Researcher: The target is a Halomonas protein containing a response regulator receiver domain: MVRVFVVEDHPLMRDMLSEFLATEEGIEVVGVVESAEAALERLPDPLPDLFLIDMSLPGMSGIELLRQLREREPGSCCAMLSGHGEKHYVEQALNAGARGYILKGEPDELPLAIQRISHGERFVSHELQR

The starting minibinder has 76 residues: MTRREKAKRRLSMMWDYENGVKEMIEEVFNQMKTRGVFEIPPKDPPEFFENLSKKVDDESYEIVLELYKEAKRKYQ

The predicted pose of the binder on its target:
Amino acid sequence: MVRVFVVEDHPLMRDMLSEFLATEEGIEVVGVVESAEAALERLPDPLPDLFLIDMSLPGMSGIELLRQLREREPGSCCAMLSGHGEKHYVEQALNAGARGYILKGEPDELPLAIQRISHGERFVSHELQR
Amino acid sequence: MTRREKAKRRLSMMWDYENGVKEMIEEVFNQMKTRGVFEIPPKDPPEFFENLSKKVDDESYEIVLELYKEAKRKYQ
């Protein structure tokens, strides 16, 4: 069972993402928040196995949240969820310590990515590996 | 349809919508940049939309305006 914490600012997207993940065996959504700031204020206890963070957050960015989480809770595991496939964004996220970079394309990549990351692998969406 | 299949379809549709909005905004800005009208994103949105209103019908104008507001929030 992989405990996943979701950070997504769009209320409808937040609901749809949470509902989809809740249908996946081996995945438990342990928190869903609307901002990076809310994530830092509402960390679950015990901490999640994985933070799934939208790259494009209002206010504090997803990359900045990643950095704050790693500083505050060393060993935090983060994957970025993004509509941007440009190499610069992927490298920025991975260099900041993200364990995954997942394109908003095929929803079935989400459970695949989560399972691979939970086993210690790095994950980058298939489309970005070409 | 199973619960999973419904949830997957809804998420896929929302992602497709978001991606399509982003692509349309980028195309509009690229066309305007190629003509030398302004930087992308526009530094003066009122002027950009005044000029756009002269080139497109009212429905298209409202669509681009809403897409710009959404893209500005999501991708800035």

What is the site like?

Modeller: The target's helices offer hydrophobic Leu12, Met13, Met16, Leu17, Phe20, Pro107 and Leu110, beside a loop carrying Lys104 and Gly105. Its Glu19, Glu24, Glu106 and Asp108 add negative charge. All structures and binding outcomes here are computed, not measured.

Researcher: What do R3P in binder helix 1 and R73V in helix 4 do?

Modeller: The start has no reliable pose, so neither arginine has known contacts. The pair is predicted to be harmless but no better, and is not kept. Pro3 grazes target Thr23, while Val73 makes no lasting contact.

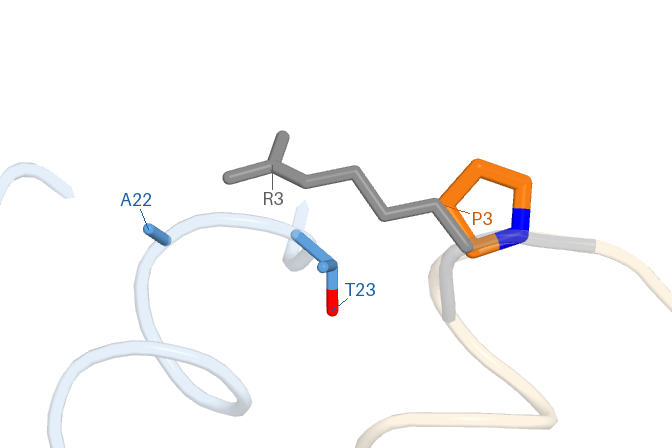
R3P near target Ala22 and Thr23, with the old side chain gray, the new one orange and target residues blue. In every panel, a dashed line is a polar contact in that particular model; only those that persist from model to model count as bonds in the text.

Researcher: And V21R in a loop, with P46I in helix 3?

Modeller: Again the old contacts are unknown. This variant is predicted to be very helpful and becomes the parent, the design that later changes build on. Ile46 only brushes target Leu12 and Arg21 has no steady partner, so contacts explain little. Removing a helical proline or an exposed valine might favor the fold.

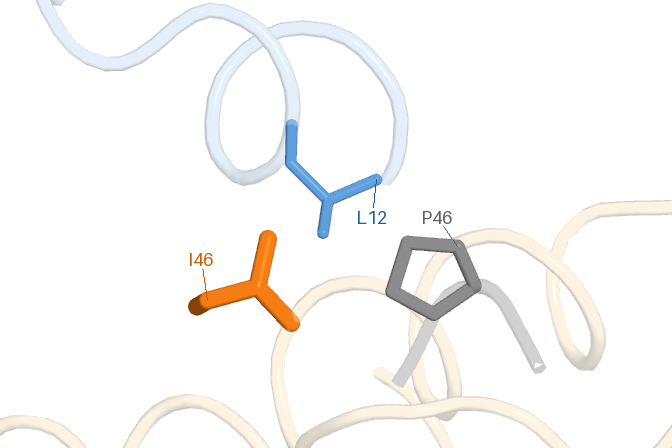
P46I beside target Leu12, with the old binder laid onto the new pose.

Researcher: What about G36K?

Modeller: This loop glycine makes no consistent target contact. The change is predicted to be neutral, so the parent stays. Lysine finds no partner either, which probably explains it.

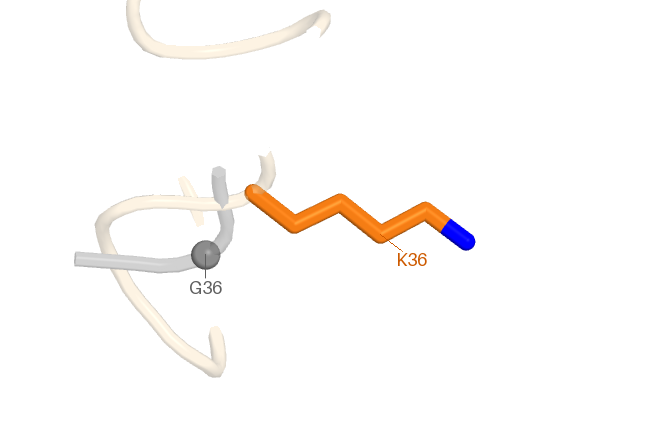
G36K, with no target residue close enough to draw.

Researcher: How about M14L with F49M?

Modeller: Met14 in helix 1 rests against target His10, Met13 and Met16, and Phe49 in helix 3 against Leu12 and Met16. Predicted to be helpful, the pair is carried forward. Leu14 meets target Leu12, Met13 and Met16, Met49 skims Met16, and binder Glu18 gains a hydrogen bond to target His10. Leucine may fit this hydrophobic patch better, but either change could be responsible.

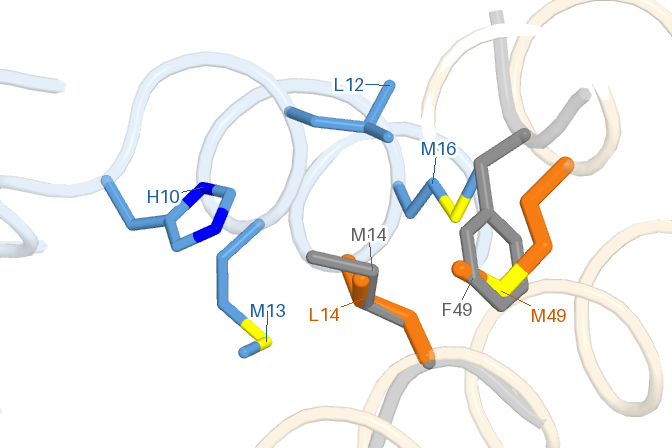
M14L and F49M with target His10, Leu12, Met13 and Met16.

Researcher: What happens with W15E and N19E?

Modeller: Trp15 in helix 1 contacts target Met13, Leu81, Lys104, Gly105, Pro107 and Leu110, while loop residue Asn19 grazes target Gly83 and Lys104. The variant is predicted to be very harmful and is dropped. No reliable pose remains, plausibly because burying a charge in that largely nonpolar pocket is costly.

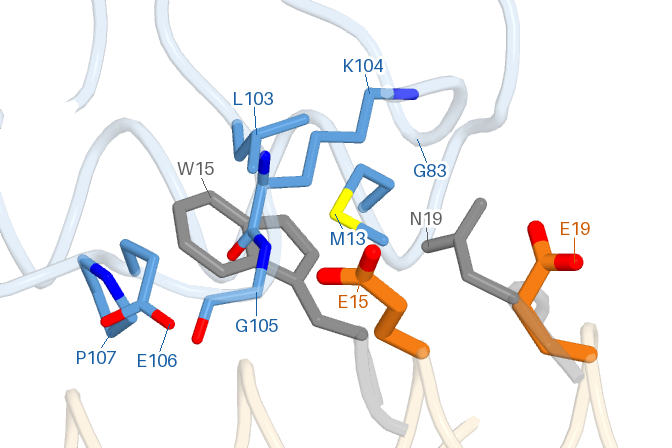
W15E and N19E near target Met13, Gly83, Lys104 and Pro107.

Researcher: And S12V with N19Y?

Modeller: Ser12 in helix 1 lies against target Pro107, and Asn19 has those same light contacts. The prediction is harmless, with no gain, so the parent stands. Val12 keeps its contact, and Tyr19 meets target Met13, Gly83 and Lys104, hydrogen bonding to the last. Binder Trp15 loses target Leu81, perhaps offsetting this.

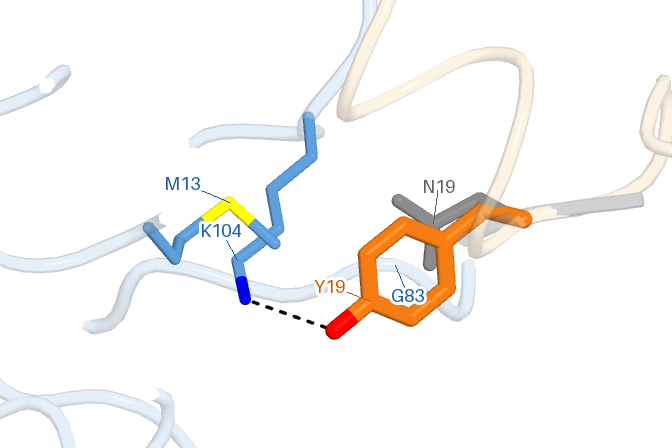
N19Y with target Met13, Gly83 and Lys104.

Researcher: What of A7V with I46Y?

Modeller: Ala7 in helix 1 sits against target Glu19 and Phe20, and Ile46 brushes target Leu12. The pair is predicted to be harmful and is set aside. Val7 keeps alanine's partners and Tyr46 reaches target His10 and Leu12, but binder Arg3, Arg4 and Trp15 lose target Thr23, Phe20 and Leu110, respectively. Added bulk at either position may shift helix 1.

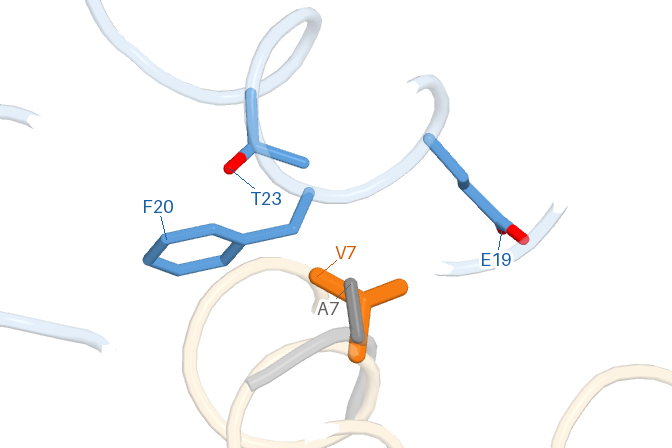
A7V beside target Glu19, Phe20 and Thr23.

Researcher: What does L11S do?

Modeller: Leu11 in helix 1 nestles among target Met16, Leu17, Phe20 and Pro107. Serine is predicted to be very harmful, so leucine stays. The binder can no longer be placed reliably, probably because a small polar side chain leaves that hydrophobic space unfilled.

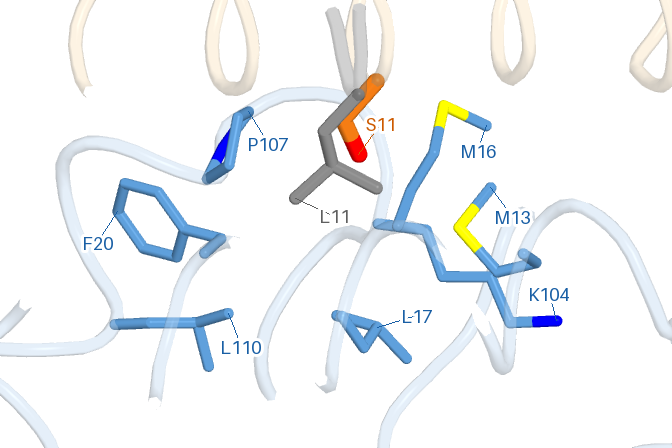
L11S among target Met16, Leu17, Phe20 and Pro107.

Researcher: And A7V with S12D?

Modeller: Ala7 touches target Glu19 and Phe20, and Ser12 touches target Pro107. Together the changes are predicted to be harmful, and neither is kept. Those contacts survive, but binder Arg3 and Arg4 again lose target Thr23 and Phe20. The repetition suggests valine wedges the helix end away, though aspartate near an acidic patch could contribute.

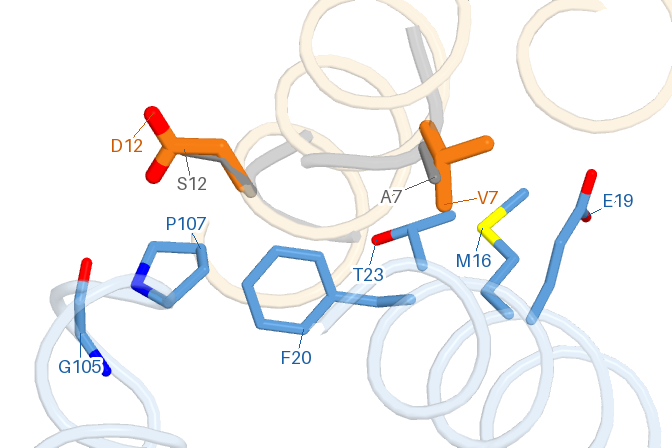
A7V and S12D with target Glu19, Phe20, Thr23 and Pro107.

Researcher: How do R10V and S12A fare?

Modeller: Arg10 in helix 1 lies on target Met16 and forms a salt bridge with Glu19, while Ser12 meets target Pro107. They are predicted to be harmless, leaving the parent in place. Val10 and Ala12 retain the packing. The bridge goes, as do binder Glu18's hydrogen bond and the contacts of Arg3 and Leu11 with target Thr23 and Phe20. Binder Asn19 and Ser53 settle against target Gly83 and Met16, possibly compensating.

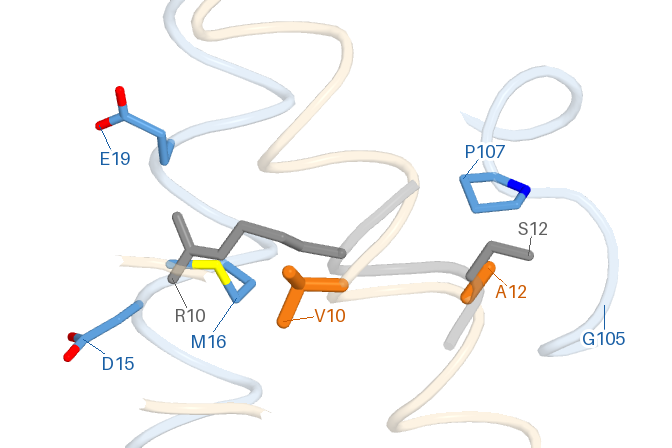
R10V and S12A near target Met16, Glu19 and Pro107.

Researcher: What about R9L?

Modeller: Arg9 is in helix 1, with no steady target partner. The change is predicted to be very helpful and gives the new parent. Leu9 has no partner either, so direct contact cannot explain it. Leucine may stabilize the helix or its packing within the binder.

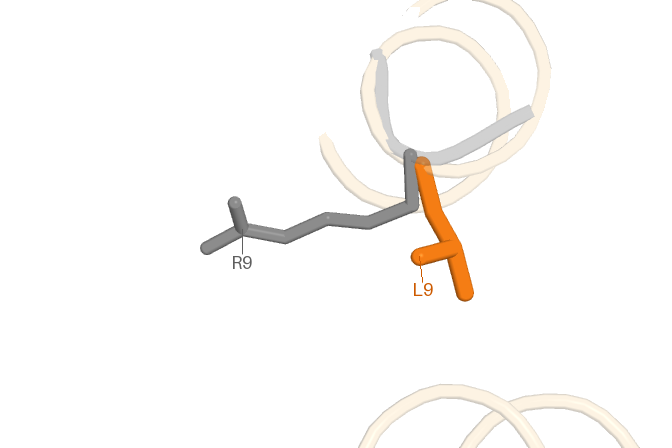
R9L, with no target residue near enough to show.

Researcher: And S12Y?

Modeller: Ser12 still rests on target Pro107. Tyrosine is predicted to be harmful and is not adopted, although it keeps that contact and adds packing and a hydrogen bond with target Glu106. Since alanine and valine are tolerated, the ring may be too large.

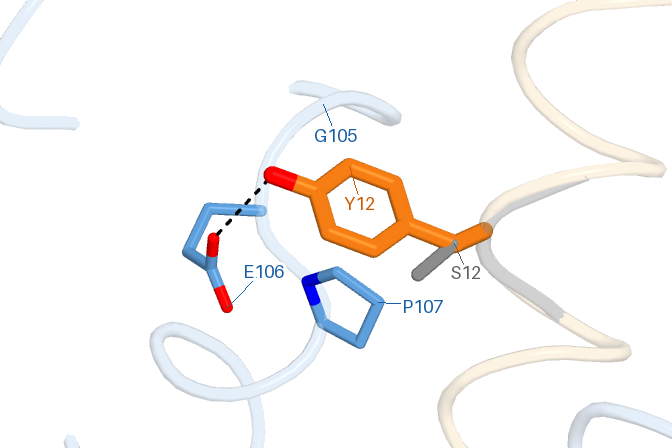
S12Y beside target Gly105, Glu106 and Pro107.

Researcher: What comes of R10L with W15V?

Modeller: In this parent Arg10 touches only target Met16, while Trp15 fills its pocket and also reaches target Glu106. The pair is predicted to be harmless, without displacing the parent. Leu10 keeps its partner, but Val15 holds only target Met13, Lys104 and Gly105. Binder Lys8 loses its bridge to target Glu106, and Glu18 its contact with Met13. Valine's nonpolar character may suffice, helped by binder Asn19 now meeting target Gly83 and hydrogen bonding to His84.

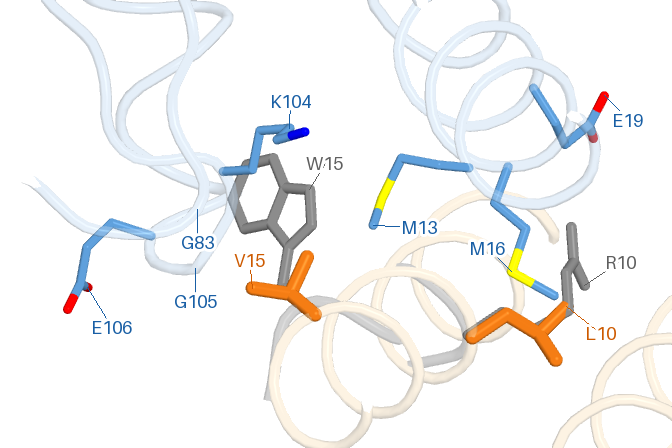
W15V and R10L with target Met13, Met16, Lys104 and Gly105.

Researcher: How about K8S with R10V?

Modeller: Lys8 in helix 1 lies along target Phe20, Pro107 and Asp108, with salt bridges to Glu106 and Asp108. Arg10 touches target Met16. This variant is predicted to be harmful and is discarded. Ser8 retains only target Phe20 and Trp15 loses target Glu106, while binder Val10 and Ser53 both touch target Met16. Because R10V is tolerated alongside S12A, losing lysine's reach and charge is the likelier cause.

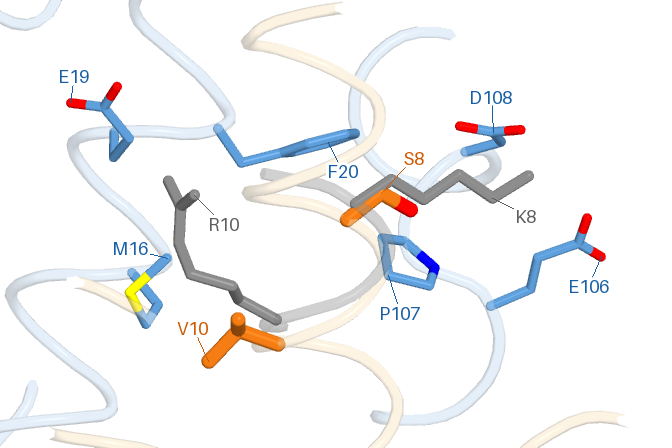
K8S and R10V near target Met16, Phe20, Glu106 and Asp108.

Researcher: And R4N with W15F?

Modeller: Arg4 in helix 1 contacts target Phe20, Thr23 and Glu24, bridging to Glu24 and Asp108, and Trp15 occupies its pocket. The predicted effect is neutral, so the parent remains. Asn4 hydrogen bonds to target Thr23 and Glu24, and Phe15 keeps the pocket contacts except Leu81 and Glu106. Binder Ile46 gains packing with target Leu12, while Lys8 loses its Glu106 bridge. Both replacements seem to preserve enough of the original chemistry.

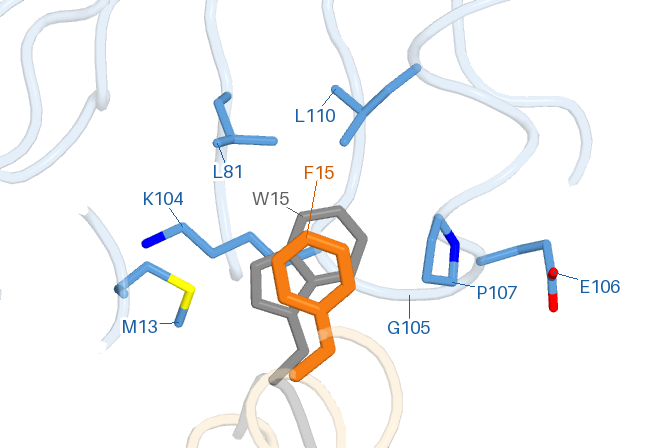
W15F among target Met13, Leu81, Lys104, Pro107 and Leu110.

Researcher: What do L11M and W15R do?

Modeller: Leu11 contacts target Met16, Leu17, Phe20 and Pro107, next to Trp15's pocket. The combination is predicted to be very harmful and is dropped. No dependable pose emerges. Charge in the pocket is a plausible cause, though methionine's share cannot be separated.

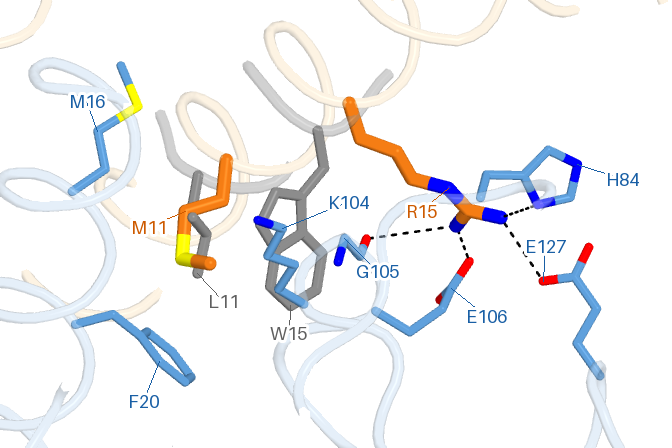
W15R and L11M near target Met16, Phe20, Lys104 and Glu106.

Researcher: And W15K?

Modeller: Trp15 spans target Met13, Leu81, Lys104 through Pro107, and Leu110. Lysine is predicted to be very harmful, so tryptophan stays. Lys15 touches only target Lys104 and Gly105, and binder Lys8 loses its Glu106 bridge. With valine and phenylalanine tolerated, the likely problem is replacing hydrophobic packing with charge.

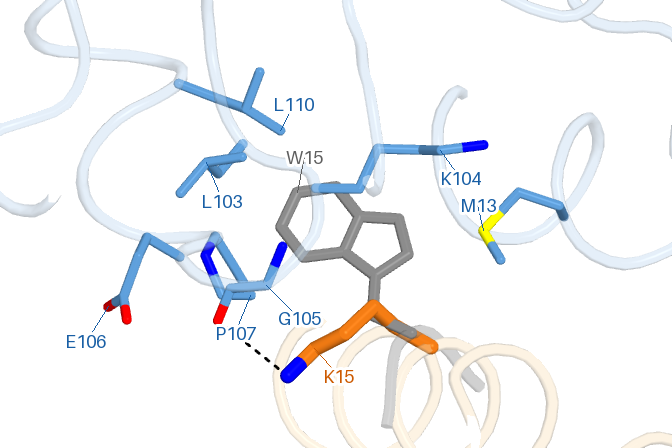
W15K with target Met13, Lys104, Gly105, Pro107 and Leu110.

Researcher: Which design ranks best overall?

Modeller: The one carrying R9L, M14L, V21R, P46I and F49M, predicted to bind far better than the start: MTRREKAKLRLSMLWDYENGRKEMIEEVFNQMKTRGVFEIPPKDPIEFMENLSKKVDDESYEIVLELYKEAKRKYQ

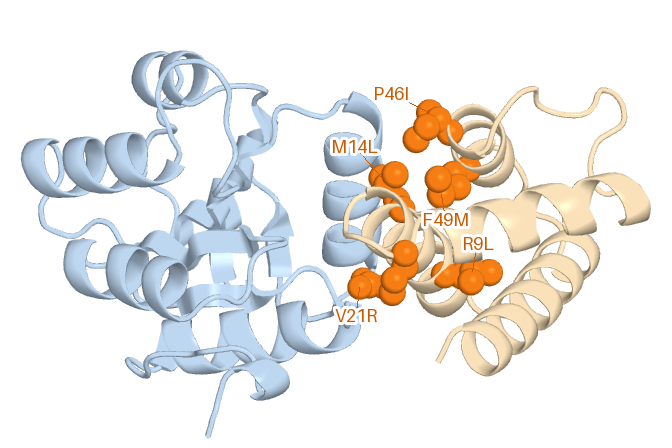
The final complex, with the target pale blue, the binder pale orange and side chains that differ from the start as orange spheres.

Researcher: What does this target want from a binder?

Modeller: The predictions favor a helix with a hydrophobic face: Leu11 against target Met16, Leu17 and Phe20, Leu14 against target Leu12 and Met13, and a nonpolar residue at 15. They favor Lys8 pairing with target Glu106 and Asp108, whereas binder Arg4 and Arg10 appear replaceable. Position 7 seems best as alanine, and 12 as something small and uncharged. Away from direct contact, they favor Leu9, and Arg21 together with Ile46. They disfavor charge at 15, serine at 11, and bulk at 7 or 12, even when it adds contacts.